# Minibinder variants against PyrR

The target was the bacterial bifunctional protein PyrR.

Target sequence: MPDSLLLDAAALSRALTRIAHEIVERNESGADVVLVGVQTGGVHLSQRLGKILSGLWSQPIPTGSLDVNMHRDDLGSQLAPTVHPTQMPGDITGKTVVLVDDVLFSGRTTRAALDALNDFGRPRRVQLAVLIDRGHRELPIKADFVGKKVPTRTNERVNVKLQEAEGVDGVWLVKHGNGSPA

Starting binder: QYNSEDNPRLVERVVRRMYERAKRKGELGRQIYLYKLLQEMLKRTKNPEARRILRYYIRLAKRYL

Backbone model:
Amino acid sequence: MPDSLLLDAAALSRALTRIAHEIVERNESGADVVLVGVQTGGVHLSQRLGKILSGLWSQPIPTGSLDVNMHRDDLGSQLAPTVHPTQMPGDITGKTVVLVDDVLFSGRTTRAALDALNDFGRPRRVQLAVLIDRGHRELPIKADFVGKKVPTRTNERVNVKLQEAEGVDGVWLVKHGNGSPA
Amino acid sequence: QYNSEDNPRLVERVVRRMYERAKRKGELGRQIYLYKLLQEMLKRTKNPEARRILRYYIRLAKRYL
């Protein structure tokens, strides 16, 4: 079955710009805002959002990356994933942390990210930005900023590709042969 | 410059909690991941006290391999 294109490069760019403006609306000055990308899909997105927000607030916005693997429940059953150490702009106590990820599915990655953040301080609050909300939550977790909500079947896959890693910007829905062939 | 890498107290807290979590779980895959993670952190850390803390926990983590 052919993959369905959910966002082309232009639509992905417009979604990030809209998310950035929504972040500005919810955070008046940006003075205490830190962006944290969840490894690996959220990191490049957080860097792009950081650039947009720096322009909108006329100041550099601190950006970090977060490894959640040590907080995942299923790590022990996996072959060793690639290691990407957490890089934080220091103690996040009192800051507004905007967690950035590419796809929100069950919410379990977000739970692990919230646990991992606690090692770095006590933020005043945490907001969640995702490019794609594909549904199928198993935890009571909601994103504050969403690029696109996409109804999916549990056996489908959402592939986010970014220029920095895959050489192309886009989002595809990969369907299984389960039930409805193209 | 990342401030978390230059703050020995933050490094100690983060690394200790990861080590205790891995020790409590007892899973070989998690211990291997921790060991590799600590080595990568050491490559990026410049503060001498933080580096000493990382070397200490690398030795502890290696004992489970």

All structures and outcomes here were computed, and none was measured in an assay.

## Helix 2 of the binder

The first variant changed L to K at position 37 of the binder, where leucine had rested on target V83 and P85. Predicted recognition of the target was poorer than in the reference, the starting design. Lysine formed a salt bridge with target D67 and a hydrogen bond to the H84 backbone, but left P85. The polar contacts apparently did not repay the lost hydrophobic packing.

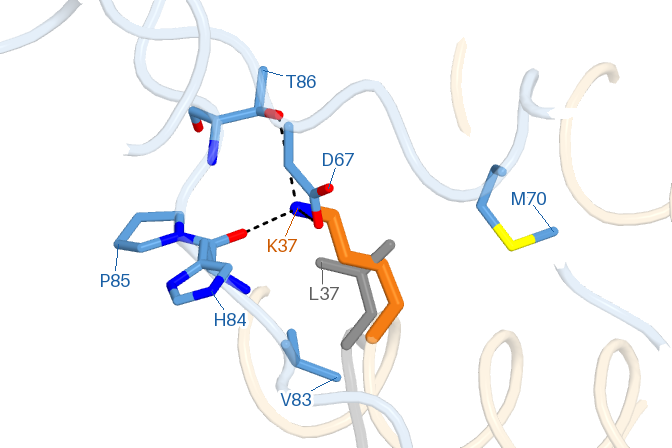
L to K at position 37 near target D67, V83, H84 and P85, with the old side chain gray, the new one orange and target residues blue. Dashes in these pictures mark polar contacts in a single prediction; a bond that most other predictions lack is treated as absent in the text.

Next came Y to L at position 33, whose tyrosine had hydrogen-bonded to target D67 and N69 and lain against M70, L75, P81 and V83. The binder's modelled hold loosened. Leucine reached only target N69 and M70, which suggested that this broad site needed the ring's reach, its hydroxyl, or both.

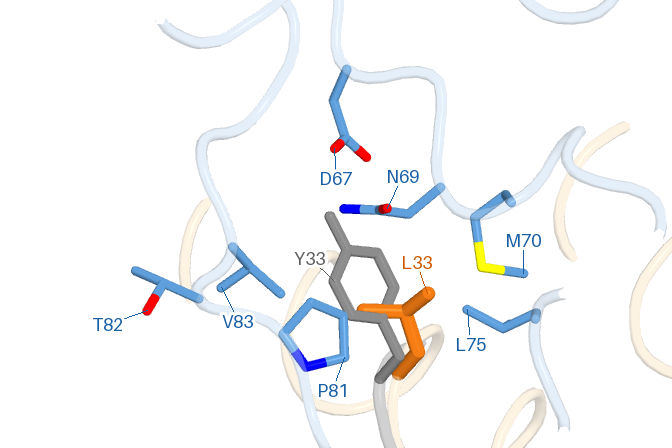
Y to L at position 33, with target D67, N69, M70, L75, P81 and V83.

L to E at position 34 replaced a leucine lying against target M70. The predicted interface was far worse than the reference's. The variant could not be placed reliably on the target, plausibly because a carboxylate is costly to bury against methionine.

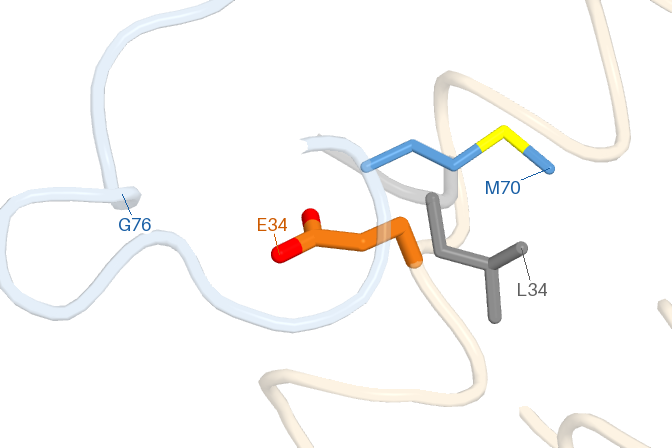
L to E at position 34, with target M70 and G76.

## Helix 1 and the following loop

Binder M18 also touched target M70, and the next substitution was M to G at position 18. Compared with the reference, this variant showed a large loss of predicted affinity. No dependable bound arrangement emerged. Glycine removes the packing side chain and tends to destabilize helices, and either effect could have been responsible.

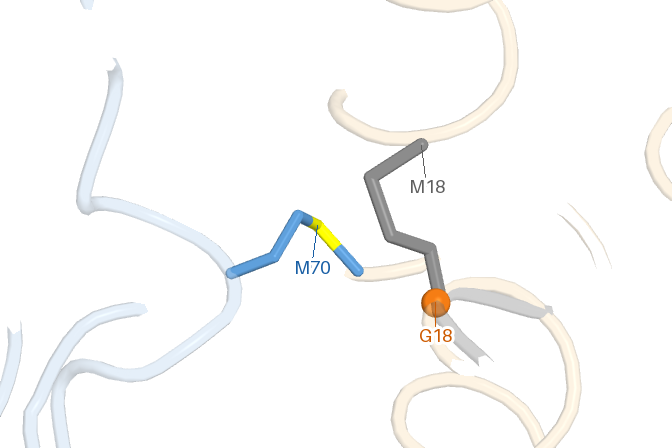
M to G at position 18 near target M70, with the variant laid onto the earlier design's pose.

One variant combined R to M at position 13 with A to M at position 22. The arginine had hydrogen-bonded to the backbone of target D119, while the alanine only grazed M70. The pair was flagged as probably looser than the reference. Binder M13 settled against target F120, and M22 remained marginal. The lost hydrogen bond may have mattered, but the two substitutions could not be separated.

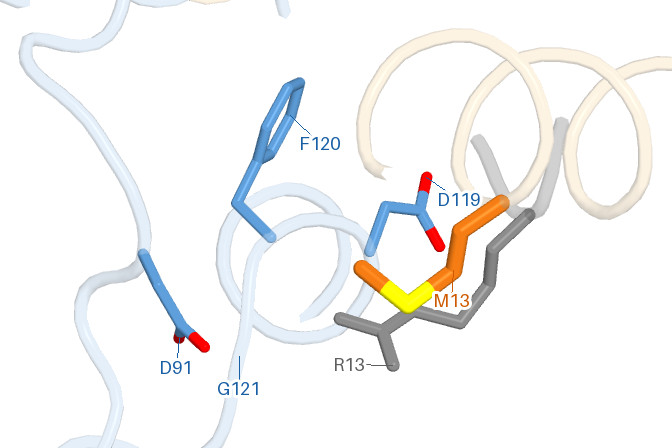
R to M at position 13, with target D91, D119 and F120.

E to S at position 27 shortened a loop residue that had touched target G76 and hydrogen-bonded to its backbone. The substitution had essentially no effect on predicted binding and was not kept. Serine made no lasting contact, so the glutamate's interactions seemed dispensable.

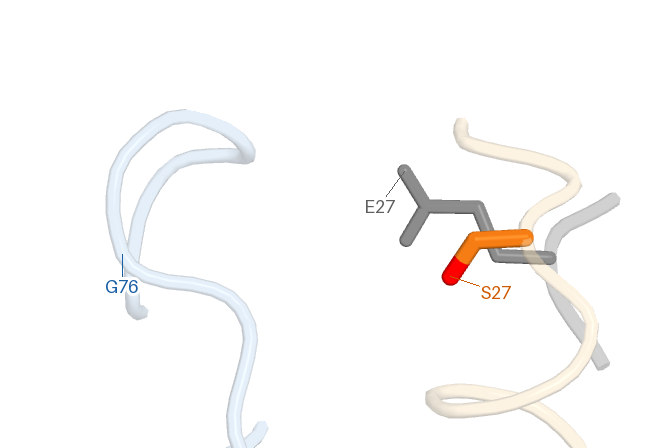
E to S at position 27, with target G76.

## Around target M70 and D119

R to Y at position 30 replaced an arginine that had lain against target M70 and L75 and hydrogen-bonded to the backbones of M70 and R72. Predicted recognition improved greatly, and this variant became the reference. Tyrosine kept the packing, extended it to target G76, and hydrogen-bonded to the backbones of R72, D73 and L75. A rigid ring with a polar tip probably suited a loop offering both nonpolar surface and exposed backbone.

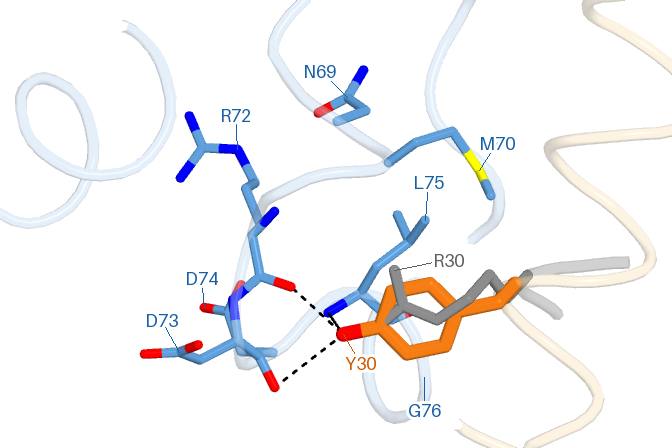
R to Y at position 30, with target M70, R72, D73, L75 and G76.

The next variant paired R to H at position 17 with E to H at position 27. Binder R17 had packed and formed a salt bridge with target D119 and hydrogen-bonded to the N118 backbone, while E27 touched G76. The modelled hold was neither tighter nor looser, and the reference stayed. Binder H17 still packed and hydrogen-bonded with target D119, and H27 touched G76. A new salt bridge from binder K25 to target D73 and hydrogen bonds from binder R44 may have offset any loss.

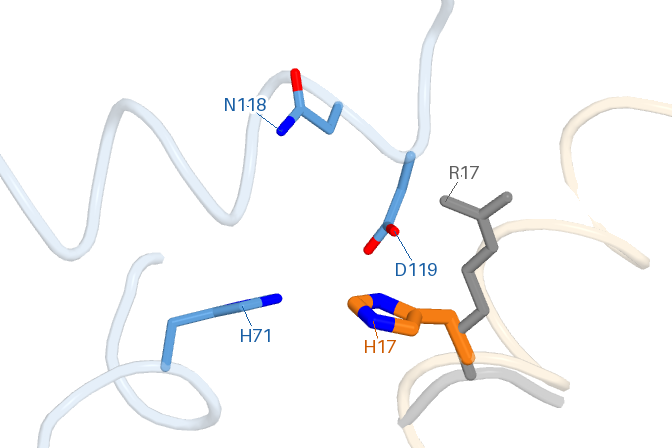
R to H at position 17, with target H71, N118 and D119.

E to Q at position 5 was combined with Y to Q at position 33. The glutamate had only brushed target Q87, whereas the tyrosine spanned the site from D67 to V83. The predicted interface was far worse than the reference's, and the binder found no reliable placement. Given the earlier leucine result, losing Y33 was the likelier cause, although this variant did not isolate it.

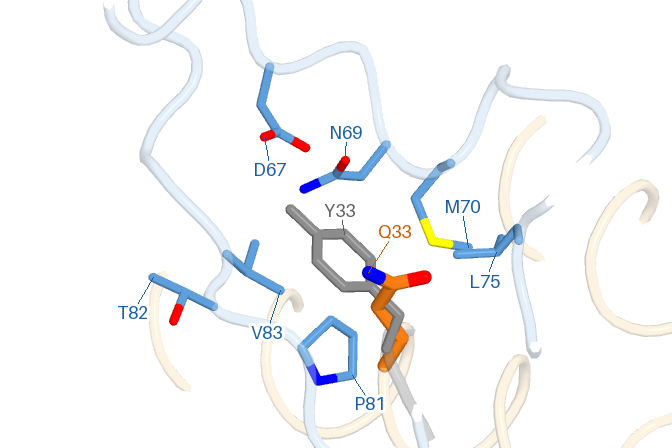
Y to Q at position 33, with target D67, N69, M70, L75, P81 and V83.

R to Y at position 17, made alone, removed the arginine that engaged target N118 and D119. Predicted affinity fell far below that of the reference. With no trustworthy complex to inspect, the reason remained uncertain. Histidine had been tolerated in a pair, so lost charge was an incomplete explanation, and the larger ring may have fitted poorly.

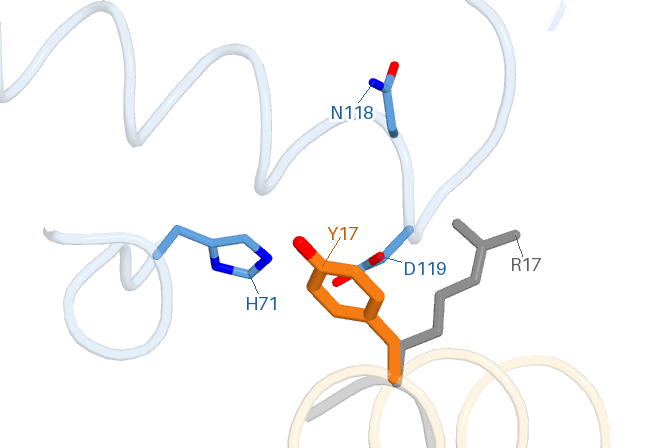
R to Y at position 17 near target H71, N118 and D119, with the variant laid onto the earlier design's pose.

Another variant joined L to H at position 10, which had rested on target F120, with R to N at position 17, the partner of target D119. It was flagged as probably much looser. Binder H10 still met target F120 and N17 hydrogen-bonded to D119, but the salt bridge disappeared, as did binder S4's contacts with target M88. Either a more polar neighbor for the phenylalanine or a shorter residue at 17 could have contributed.

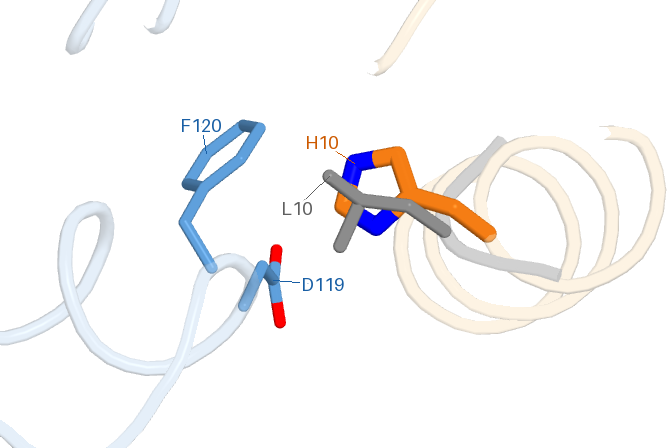
L to H at position 10, with target D119 and F120.

## The N-terminal loop and helix 1

Y to H at position 2 came with S to Y at position 4. Binder Y2 had scarcely reached target M88, while S4 hydrogen-bonded to the M88 backbone and touched M88 and F120. Together the substitutions improved predicted binding, and both entered the reference. Binder Y4 kept the backbone-to-backbone bond and lay against target T86, M88 and F120, while binder N3 gained a hydrogen bond to the M88 backbone. H2 stayed peripheral, making the new ring at 4 a plausible but unproven source of the gain.

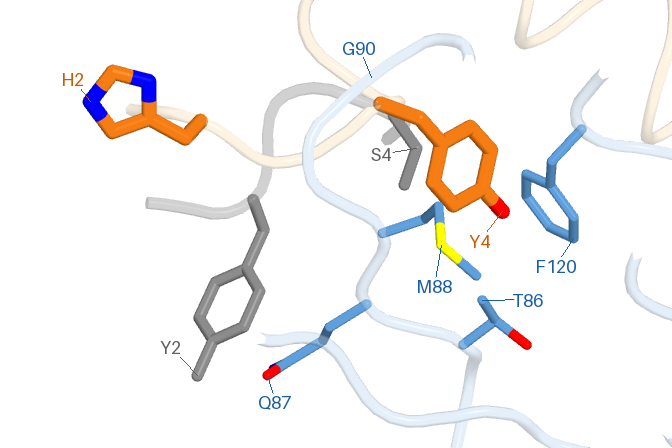
S to Y at position 4 and Y to H at position 2, with target T86, M88, G90 and F120.

V to F at position 14 was paired with K to E at position 25. The valine had sat against target D119 and F120, and the lysine had been just within reach of D73. Predicted recognition was far poorer than in the reference. Binder F14 kept the same partners, E25 had no lasting contact, and binder N3, R21 and Y30 each lost a hydrogen bond. The bulky ring may have shifted the binder, or the glutamate may have repelled target D73.

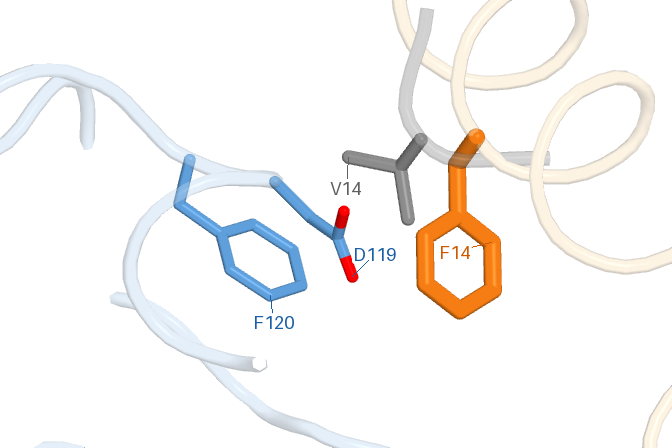
V to F at position 14, with target D119 and F120.

Y to F at position 4 was made together with R to K at position 13. The tyrosine had contacted target T86, M88 and F120, and the arginine now had a salt bridge to D91 besides its bond to the D119 backbone. The modelled hold loosened. Binder F4 reproduced the tyrosine's contacts, whereas K13 lost both interactions. This hinted that arginine's longer reach and multiple hydrogen-bond donors mattered beyond charge, though a role for the missing hydroxyl was not excluded.

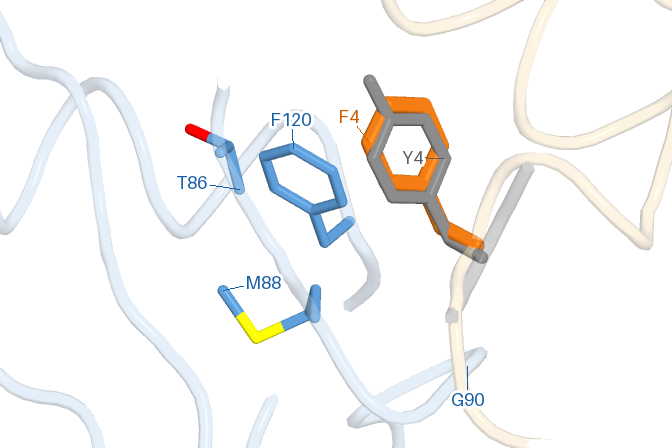
Y to F at position 4, with target T86, M88 and F120.

## Helices 2 and 3

Y to R at position 30 restored the starting residue in place of the ring that contacted target M70 and the R72 to G76 loop. The predicted interface was worse than the reference's. Arginine resumed its old contacts, without target G76 or the D73 backbone, supporting the inference that tyrosine fitted this loop more fully.

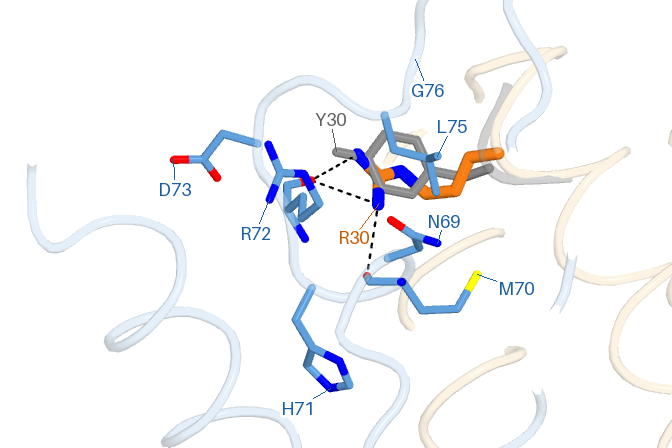
Y to R at position 30, with target M70, R72, D73, L75 and G76.

A to V at position 61 altered a helix 3 residue with no regular target contact. Predicted affinity was about the same as the reference's, and the substitution was left out. Valine also stayed clear of the target, which probably explained the indifference.

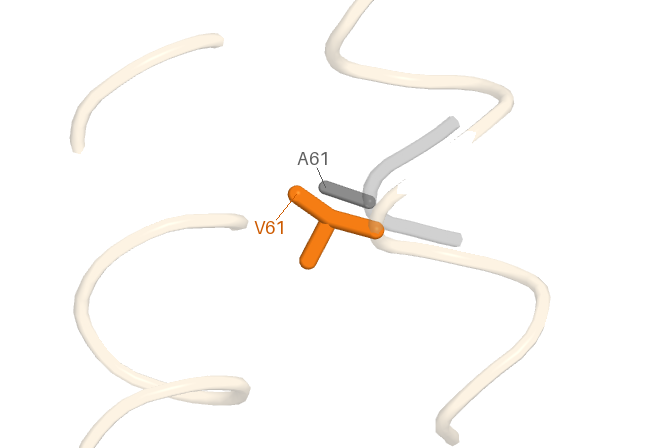
A to V at position 61, with no target residue close enough to be drawn.

## The target's loops and neighboring helices

R to I at position 13 was combined with Y to R at position 30, replacing the partners of target D91 and D119 and of the R72 to G76 loop, respectively. The variant was flagged as probably much looser than the reference. Binder I13 only skimmed target D119, and R30 behaved as before. Because the reversion alone had cost less, isoleucine appeared to add its own penalty, likely through the missing polar contacts.

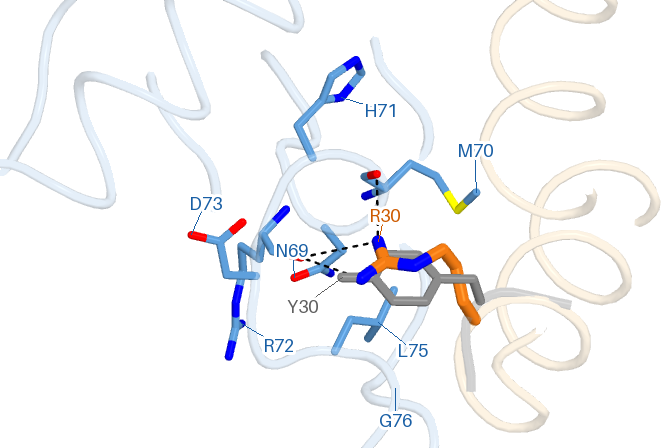
Y to R at position 30, with target M70, R72, D73, L75 and G76.

N to Y at position 3 was paired with M to L at position 18. The asparagine had touched target Q87 and hydrogen-bonded to the M88 backbone, while the methionine by now made only glancing contact with M70 and D119. The pair improved predicted binding and was carried forward. Binder Y3 lay against target Q87 and M88, and L18 packed against M70. Added packing at either site may have outweighed Y4's reduced contacts and binder R21's approach to the like-charged target R111.

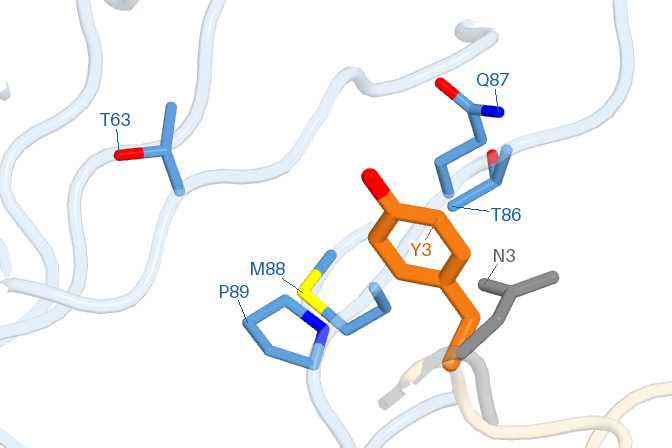
N to Y at position 3, with target T86, Q87, M88 and P89.

## What the target wants from a binder

That variant was the best overall, predicted to bind far better than the start, with a confidently modelled interface. It carried H2, Y3, Y4, L18 and Y30.

Final binder: QHYYEDNPRLVERVVRRLYERAKRKGELGYQIYLYKLLQEMLKRTKNPEARRILRYYIRLAKRYL

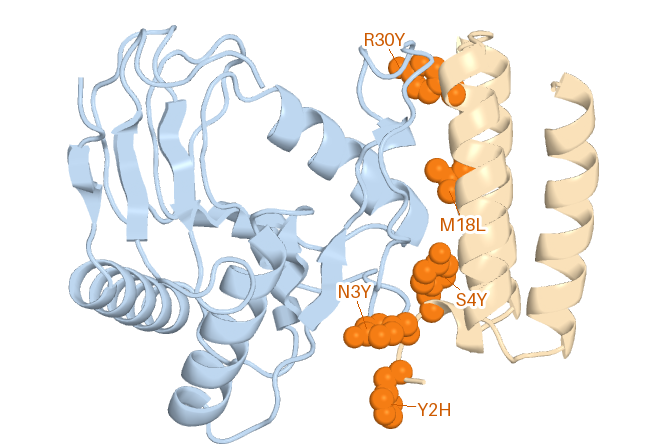
The whole final complex, with the target pale blue, the binder pale orange and side chains that differ from the start as orange spheres.

The predictions favored surrounding target M70 with nonpolar residues at binder positions 18 and 34 and tyrosines at 30 and 33, which supplied both packing and hydrogen bonds. Tyrosine at 30 gave the clearest single gain. Leucine at 37 suited target V83 and P85.

Near target D119 and F120, they favored arginine at binder positions 13 and 17, although histidine at 17 was tolerated in one pair. The compact hydrophobic residues at 10 and 14 and the tyrosines at 3 and 4, beside target M88, were supported only by paired substitutions. Positions 27 and 61 tolerated the changes tried.

The predictions argued against charge at binder positions 34 and 37, glycine at 18, tyrosine at 17, smaller residues at 33, and giving up arginine at 13.